# Antibody mutations against a Paroceanicella profunda extensin family protein

The site on this extensin family protein from Paroceanicella profunda poses a mixed chemical problem. Nonpolar helix side chains lie beside a loop with exposed backbone, while acidic and basic groups sit close by. An antibody Fv has to cover this surface while compensating for the water it strips from polar atoms.

Target sequence: MICDDPRLSGQAVTQIVSAEPGCGIAQPVRVTEVSGVRLSRPITVNCRLASRLADWMEDSAVPAALSLGTELVSVDTVASYSCRPRNNRAGAKVSEHGRGNAVDIAAFNLANGRQVTVLEGWQSGRDRPFLAALHKRACGPFGTVLGPNSDRYHRNHFHLDIAEHSNGAYCR

Starting Fv: VH: QVQLQQPGAELVKPGASVKLSCKASGYNFKMHGMNWVKQRPGQGLEWIGNVLPISGIANYNEKFKNKATLTVDTSSSTAYMQLSSLTSDDSAFYYCVRKRVARLEYWGQGTLVTVSA VL: EIVMTQAAPSVPVTPGESVSISCRSSKSLLDKNGDSILNWFLQRPGQSPQLLIYRASKRFSGVPDRFSGSGSETAFTLRTSRVEAEDVGVYYCMQSLQLPHTFGSGTKLELK

Here is the predicted structure of the unmutated complex.
Amino acid sequence: MICDDPRLSGQAVTQIVSAEPGCGIAQPVRVTEVSGVRLSRPITVNCRLASRLADWMEDSAVPAALSLGTELVSVDTVASYSCRPRNNRAGAKVSEHGRGNAVDIAAFNLANGRQVTVLEGWQSGRDRPFLAALHKRACGPFGTVLGPNSDRYHRNHFHLDIAEHSNGAYCR
Amino acid sequence: QVQLQQPGAELVKPGASVKLSCKASGYNFKMHGMNWVKQRPGQGLEWIGNVLPISGIANYNEKFKNKATLTVDTSSSTAYMQLSSLTSDDSAFYYCVRKRVARLEYWGQGTLVTVSA
Amino acid sequence: EIVMTQAAPSVPVTPGESVSISCRSSKSLLDKNGDSILNWFLQRPGQSPQLLIYRASKRFSGVPDRFSGSGSETAFTLRTSRVEAEDVGVYYCMQSLQLPHTFGSGTKLELK
């Protein structure tokens, strides 16, 4: 149990310190499983992000798969801690990934053998309702939710972060 | 603590139907699939199917799809399996099992169904 | 459907010794995450089955550390060290990679 949250599996890891302003995590955790759903690659994040991910998994992603008549086995995590500018553009602000505040998810793996990818599923009449519901319901637990309708950089994944915005959650 | 309560035994006649119950407690019932497993006395285990409480959708082993009907009542946290057209081959223990993703982690005590000729 | 084979119907053991129980699948049990979706159960006399090992090697909560699982893809082994009287029963492997879930025929552990 990490982050004093029984829904989270993983381990505490050594503080991440960076010379780059806006990067680092004081008390990072390496998370392997959230609310019974395995992460394809462990993520390195702070506990606040991990707990919000558990909220969304338990309240939204897990029930959504059950509503399809199957179960959510794992999600394909493709980014977590990374000290880089937003969208890797030179001169942009450091992304929330640099504080351990963000996770990128590209796919959802179901017990019936199906994989629902963000890239292909967003364009699929069969899979779009599942993905759209998960995207919409991420708005609340997360302060920023980006996906295929946001910009060209997010065609193949959801970006979920816990940034606080003055006008409430930014969900595109 | 997770508990799955099943009646201990059912004595039924050939050709009849029986509805077996599994009352769950100690967890959020709607968030976990309920599975059913058959074991004839002195023999191995066979997966019958599951029902997913949030949707009511059931998935069946093809071998049992014309024998078993799986349902749930979420207001009472109870799963049901109805067995129809009973024969002596249906005499067995029937277990309900809570599944979490890929593992059958908590088992009921089982109900012994005896079909007496 | 995936066939699960436990070649030994029974294994006699002396109390305090180690024992290994084998299971094979007709198809790879690897999922997309590189886990083998293989479970081990113990059914003691007069009791329902209980989960021992999941994902081939992960010990379920409350299971003594003398039980361990190993193997991958199609070949799997359950090992128990220092066999005790309470370890007597039938051991089943089961795949839950795909529907229908399927069990091996069981291996009975008997004390000499």

All structures and binding changes here are computed, and none is measured in the lab. Antibody residues carry a VH or VL prefix, and unprefixed residues belong to the target. Numbering runs sequentially along each chain and follows no antibody scheme.

## VL N33V

The mutation modeled here is VL N33V, and it appears to enhance binding greatly over the starting Fv. In CDR-L1, the asparagine hydrogen-bonds to target S74, whereas valine only grazes R38, L39, S40 and S74. Nearby, VL D31 gains a salt bridge with R38. Valine may be cheaper to remove from water, or may settle the loop so that the aspartate reaches its partner. This mutant becomes the current lead.

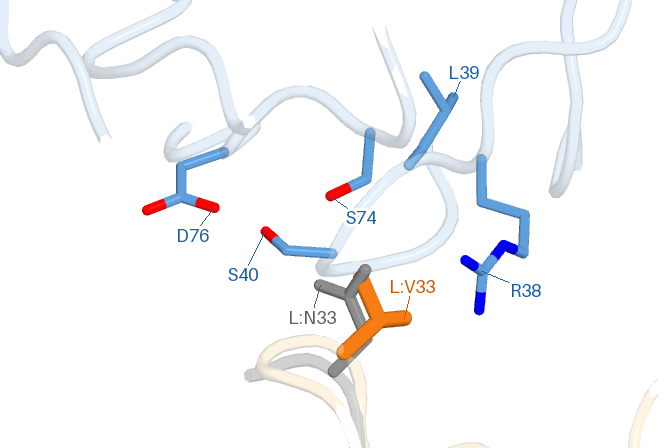
VL N33V beside target R38, S40 and S74, with the old side chain gray, the new one orange and target residues blue. These views use one predicted model apiece and draw its polar contacts as dashes; the text follows the consensus of the predictions, so the two can differ.

## VH V101I/VL R55W

Status of VH V101I/VL R55W: predicted affinity is sharply diminished versus the current lead. In the lead, VH V101 of CDR-H3 rests against target V73, while VL R55 of CDR-L2 pairs with E33 and lies along R38. The mutant has no reliable placement on the target. Added bulk or the removed charge could be responsible, and the pair cannot separate them.

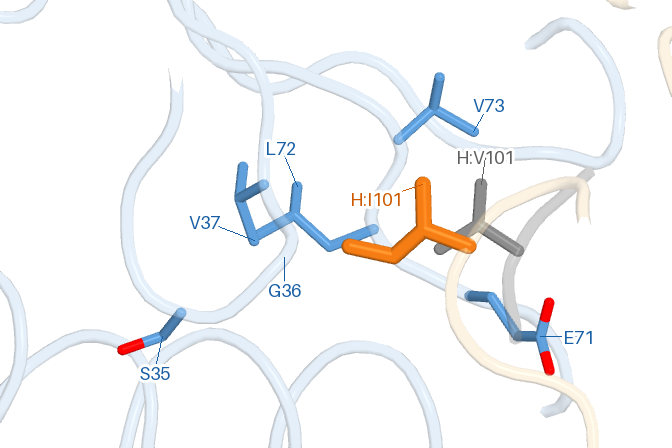
VH V101I near target G36, E71 and V73.

## VH M31Y

Here is the call for VH M31Y: predicted binding is far down. The CDR-H1 methionine contacts P63 on the target helix, and with tyrosine no trustworthy complex emerges. A rigid ring may not fit where a flexible chain can bend around the helix.

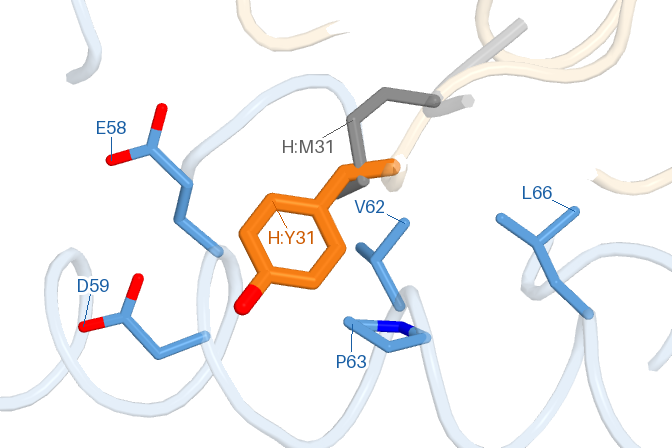
VH M31Y near target V62, P63 and L66.

## VH V101T

With VH V101T, the complex is predicted to form about as readily as before. Contact moves from target V73 to G36. Threonine is branched like valine and similar in size, which may explain why its hydroxyl is tolerated. The current lead keeps valine.

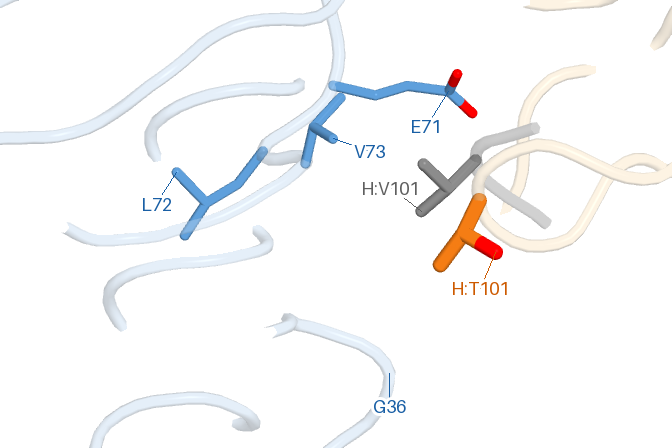
VH V101T with target G36 and V73.

## VH R100H

In silico, VH R100H should lower affinity substantially. This CDR-H3 arginine only brushes target S35 and G36, yet the histidine mutant cannot be positioned with confidence. Such light contacts do not explain the loss.

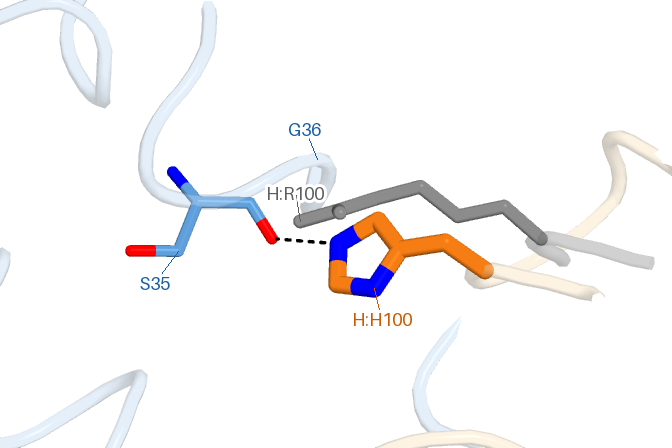
VH R100H beside target S35 and G36.

## VL V33K

The model suggests that VL V33K leaves affinity much lower than before. Valine sits loosely by target R38, L39, S40 and S74, while lysine yields no dependable binding geometry. A positive charge here plausibly repels R38 or competes for the CDR-L1 aspartates that pair with it. Valine stays.

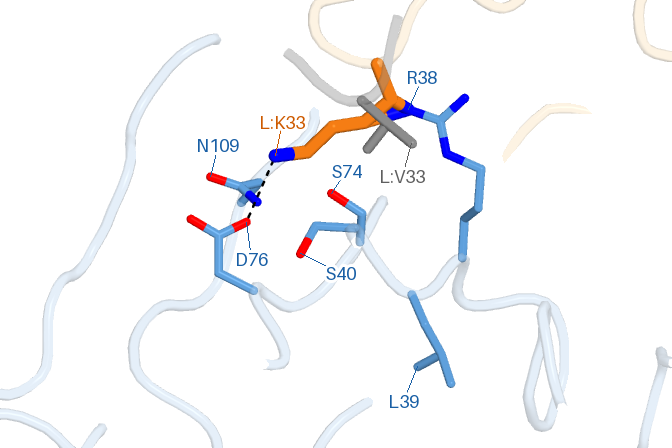
VL V33K near target R38, S40, S74 and D76.

## VH S55Y

Modeled in this case is VH S55Y, which appears to impair binding severely. The CDR-H2 serine hydrogen-bonds to the backbone of target L66 and touches S67. The mutant's placement is uncertain, but tyrosine probably needs too much room this close to the helix, and its hydroxyl lies too far out to replace serine's.

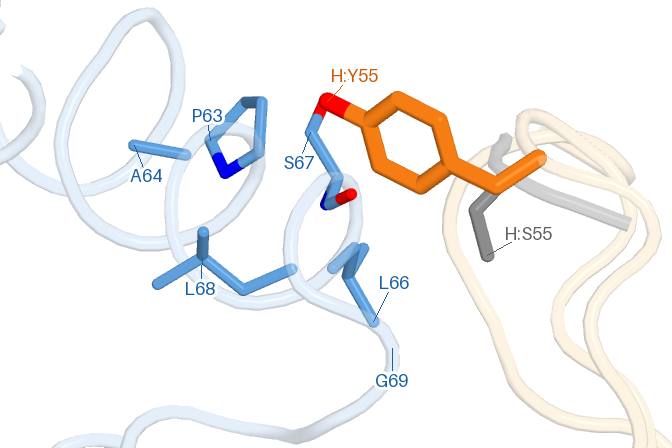
VH S55Y laid onto the earlier design's pose, near target L66 and S67.

## VL D31L/D35L

Status of VL D31L/D35L: computed affinity is diminished versus the current lead. Each aspartate forms a salt bridge with target R38. In the mutant, VL L31 meets A111 and VL L35 lies against R38 without a charge to offer.

The Fv also shifts. VH R100 pairs with E58, VH V101 reaches V37 and the VH A102 backbone bonds to E71, while VH L52 leaves G69 and T70 and VH I54 leaves P63. The new contacts apparently fail to repay the lost charge pairing and CDR-H2 packing, and the aspartates stay.

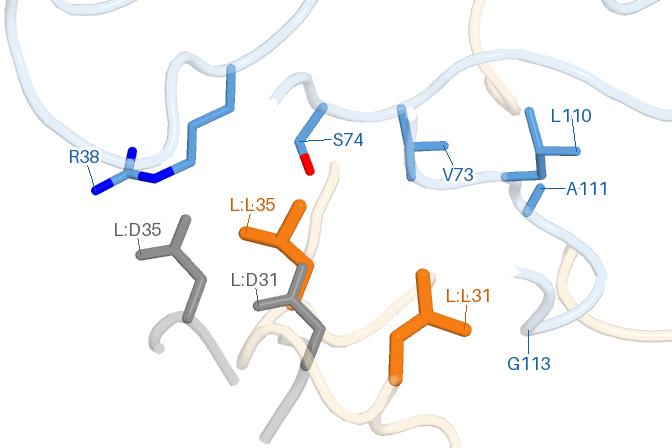
VL D31L/D35L with target R38 and A111.

## VL R55E

The call for VL R55E is that predicted binding is down. Arginine forms a salt bridge with target E33 but sits close to the like-charged R38. Glutamate pairs with R38 instead, and packing is added from VH M31 to E58 and V62 and from VH V101 to G36. The reversal nevertheless gives up the E33 bridge and may simply trade one repulsion for another. It is not carried forward.

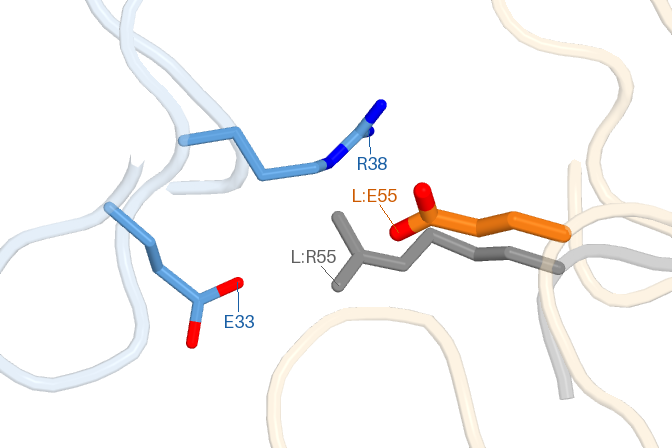
VL R55E with target E33 and R38.

## VL D35S

After VL D35S, the complex is expected to form about as readily as with the current lead. The salt bridge to target R38 becomes a hydrogen bond. A neutral polar partner seems sufficient here, perhaps because VL D31 still supplies a negative charge. The lead is unchanged.

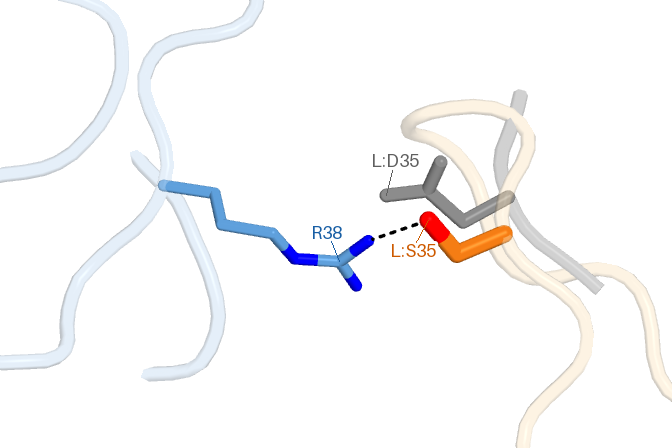
VL D35S beside target R38.

## VH K99Q

In silico, VH K99Q should raise affinity. The CDR-H3 lysine forms a salt bridge with target E71, whereas glutamine hydrogen-bonds to that residue and lies against it. The VH A102 backbone also gains a bond to E71, and VL D35 adds packing with R38. A neutral amide costs less to desolvate than lysine and may let the loop close around the glutamate. This mutant becomes the current lead.

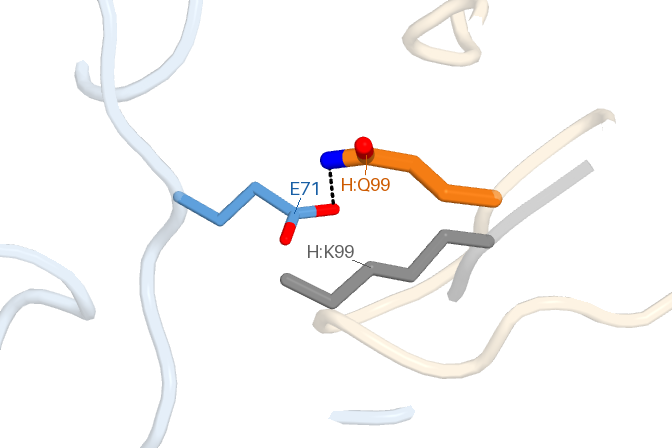
VH K99Q beside target E71.

## VH I57L/R100T

The model suggests that VH I57L/R100T leaves affinity about where it was. In CDR-H2, leucine covers target G69 as isoleucine does. Threonine keeps a faint contact with E71 and drops arginine's with S35 and G36. Unless the mutations offset each other, VH position 100 does not need a positive charge, so the earlier loss may be particular to histidine. Neither mutation is kept.

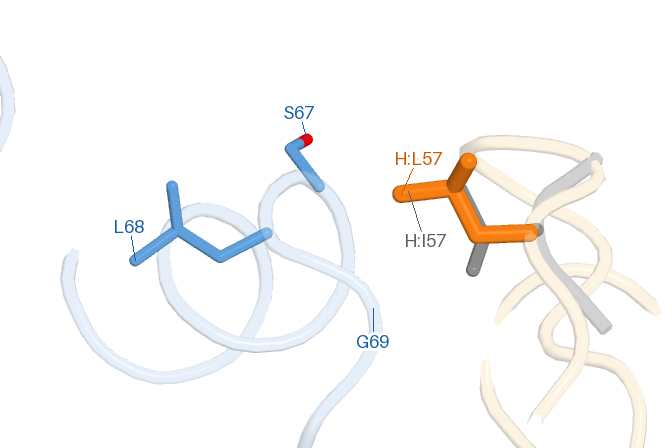
VH I57L near target S67, L68 and G69.

## VH H32F

VH H32F, as modeled, appears to leave binding essentially unaffected. Neither ring makes a persistent target contact from this CDR-H1 position, which fits the outcome. The current lead retains histidine.

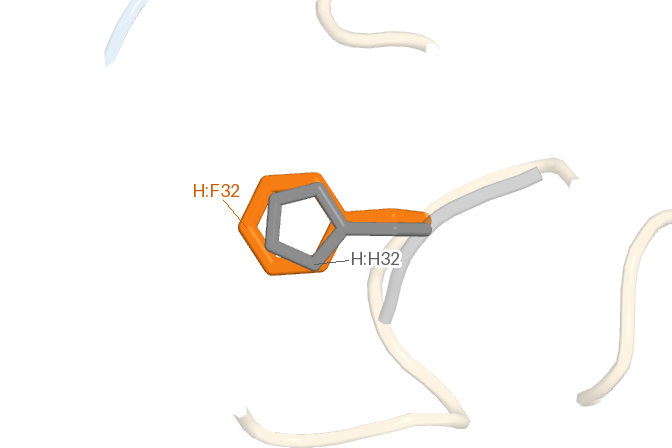
VH H32F, with no target residue close enough to be drawn.

## VH L52N

Status of VH L52N: predicted affinity falls far below that of the current lead. This CDR-H2 leucine spans target L66, G69 and T70, where the helix runs into a loop. With asparagine, no credible bound arrangement is found. The side chains are similar in size, so the loss of nonpolar surface is the likelier cause.

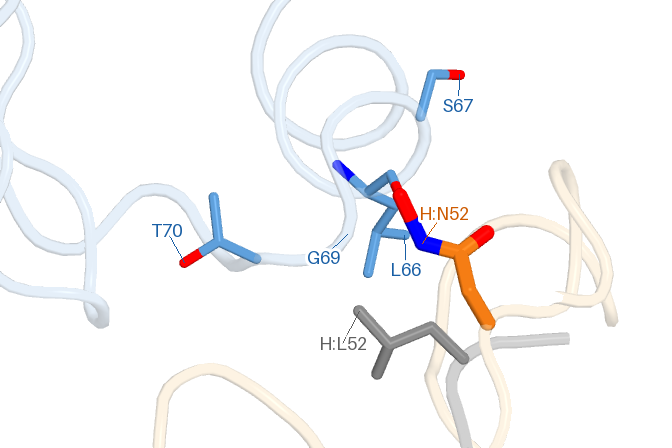
VH L52N near target L66, G69 and T70.

## VH L52F/VL K32Q

Here is the call for VH L52F/VL K32Q: predicted binding is strongly up. Phenylalanine keeps leucine's contacts with target L66, G69 and T70 and extends to E71. In CDR-L1, glutamine settles against N109, where lysine only skims N109 and Q115.

Elsewhere, VH I57 gains L68 and VL L99 gains N112, while VH M31 and VH I54 release P63 and VH S55 loses its bond to the L66 backbone. The broader ring and the neutral amide could each help, but neither is tested alone. Both enter the current lead.

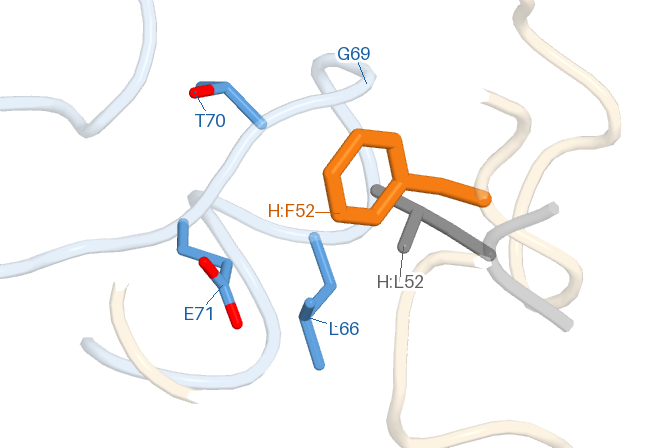
VH L52F with target L66, G69, T70 and E71.

## VL R55W

With VL R55W, the complex is predicted to form about as readily as before. In the current lead, the arginine lies against target R38 and no longer pairs with E33. Tryptophan keeps that packing and removes the like charge, for no clear gain, so arginine stays. This casts suspicion on VH V101I in the earlier double mutant, although the background differs and the E33 bridge was then at stake.

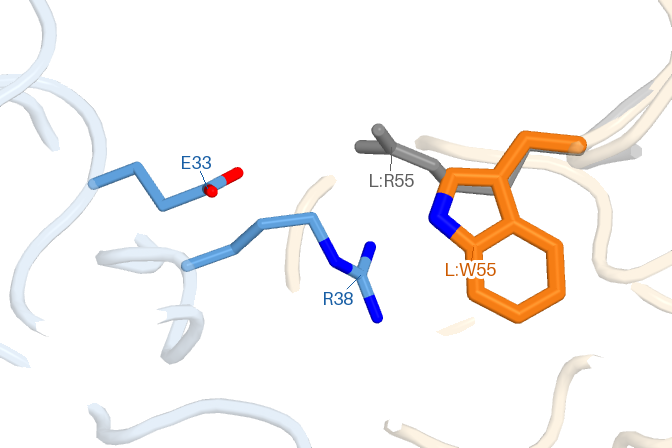
VL R55W near target E33 and R38.

## The top-ranked design

The best design combines VH L52F/K99Q with VL K32Q/N33V. It has a confidently modeled interface and is predicted to bind far better than the starting Fv.

Final Fv: VH: QVQLQQPGAELVKPGASVKLSCKASGYNFKMHGMNWVKQRPGQGLEWIGNVFPISGIANYNEKFKNKATLTVDTSSSTAYMQLSSLTSDDSAFYYCVRQRVARLEYWGQGTLVTVSA VL: EIVMTQAAPSVPVTPGESVSISCRSSKSLLDQVGDSILNWFLQRPGQSPQLLIYRASKRFSGVPDRFSGSGSETAFTLRTSRVEAEDVGVYYCMQSLQLPHTFGSGTKLELK

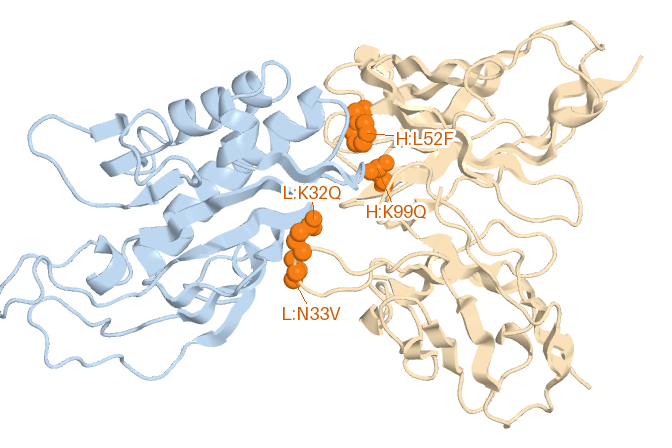
The whole final complex, with the target pale blue, the Fv pale orange and side chains that differ from the start as orange spheres.

## What this target wants

Along target L66 to T70, the predictions favor nonpolar cover from VH M31, VH I54, VH I57 and a large hydrophobic residue at VH position 52, with phenylalanine in the best design. VH S55 stays small, and VH N59 hydrogen-bonds to the G69 backbone. At target E71, they favor neutral VH Q99 and CDR-H3 backbone hydrogen bonds over a lysine salt bridge, with compact valine or threonine at VH position 101.

Around target R38, they favor an acidic CDR-L1, with VL D31 and either aspartate or serine at VL position 35, alongside nonpolar VL V33. VL Q32 and VL L99 extend the interface to N109 and N112.

The predictions disfavor tyrosine at VH positions 31 and 55, asparagine at VH position 52 and histidine at VH position 100, and isoleucine at VH position 101 remains suspect. In VL, they argue against lysine at position 33, glutamate at position 55 and replacing both R38-facing aspartates with leucine.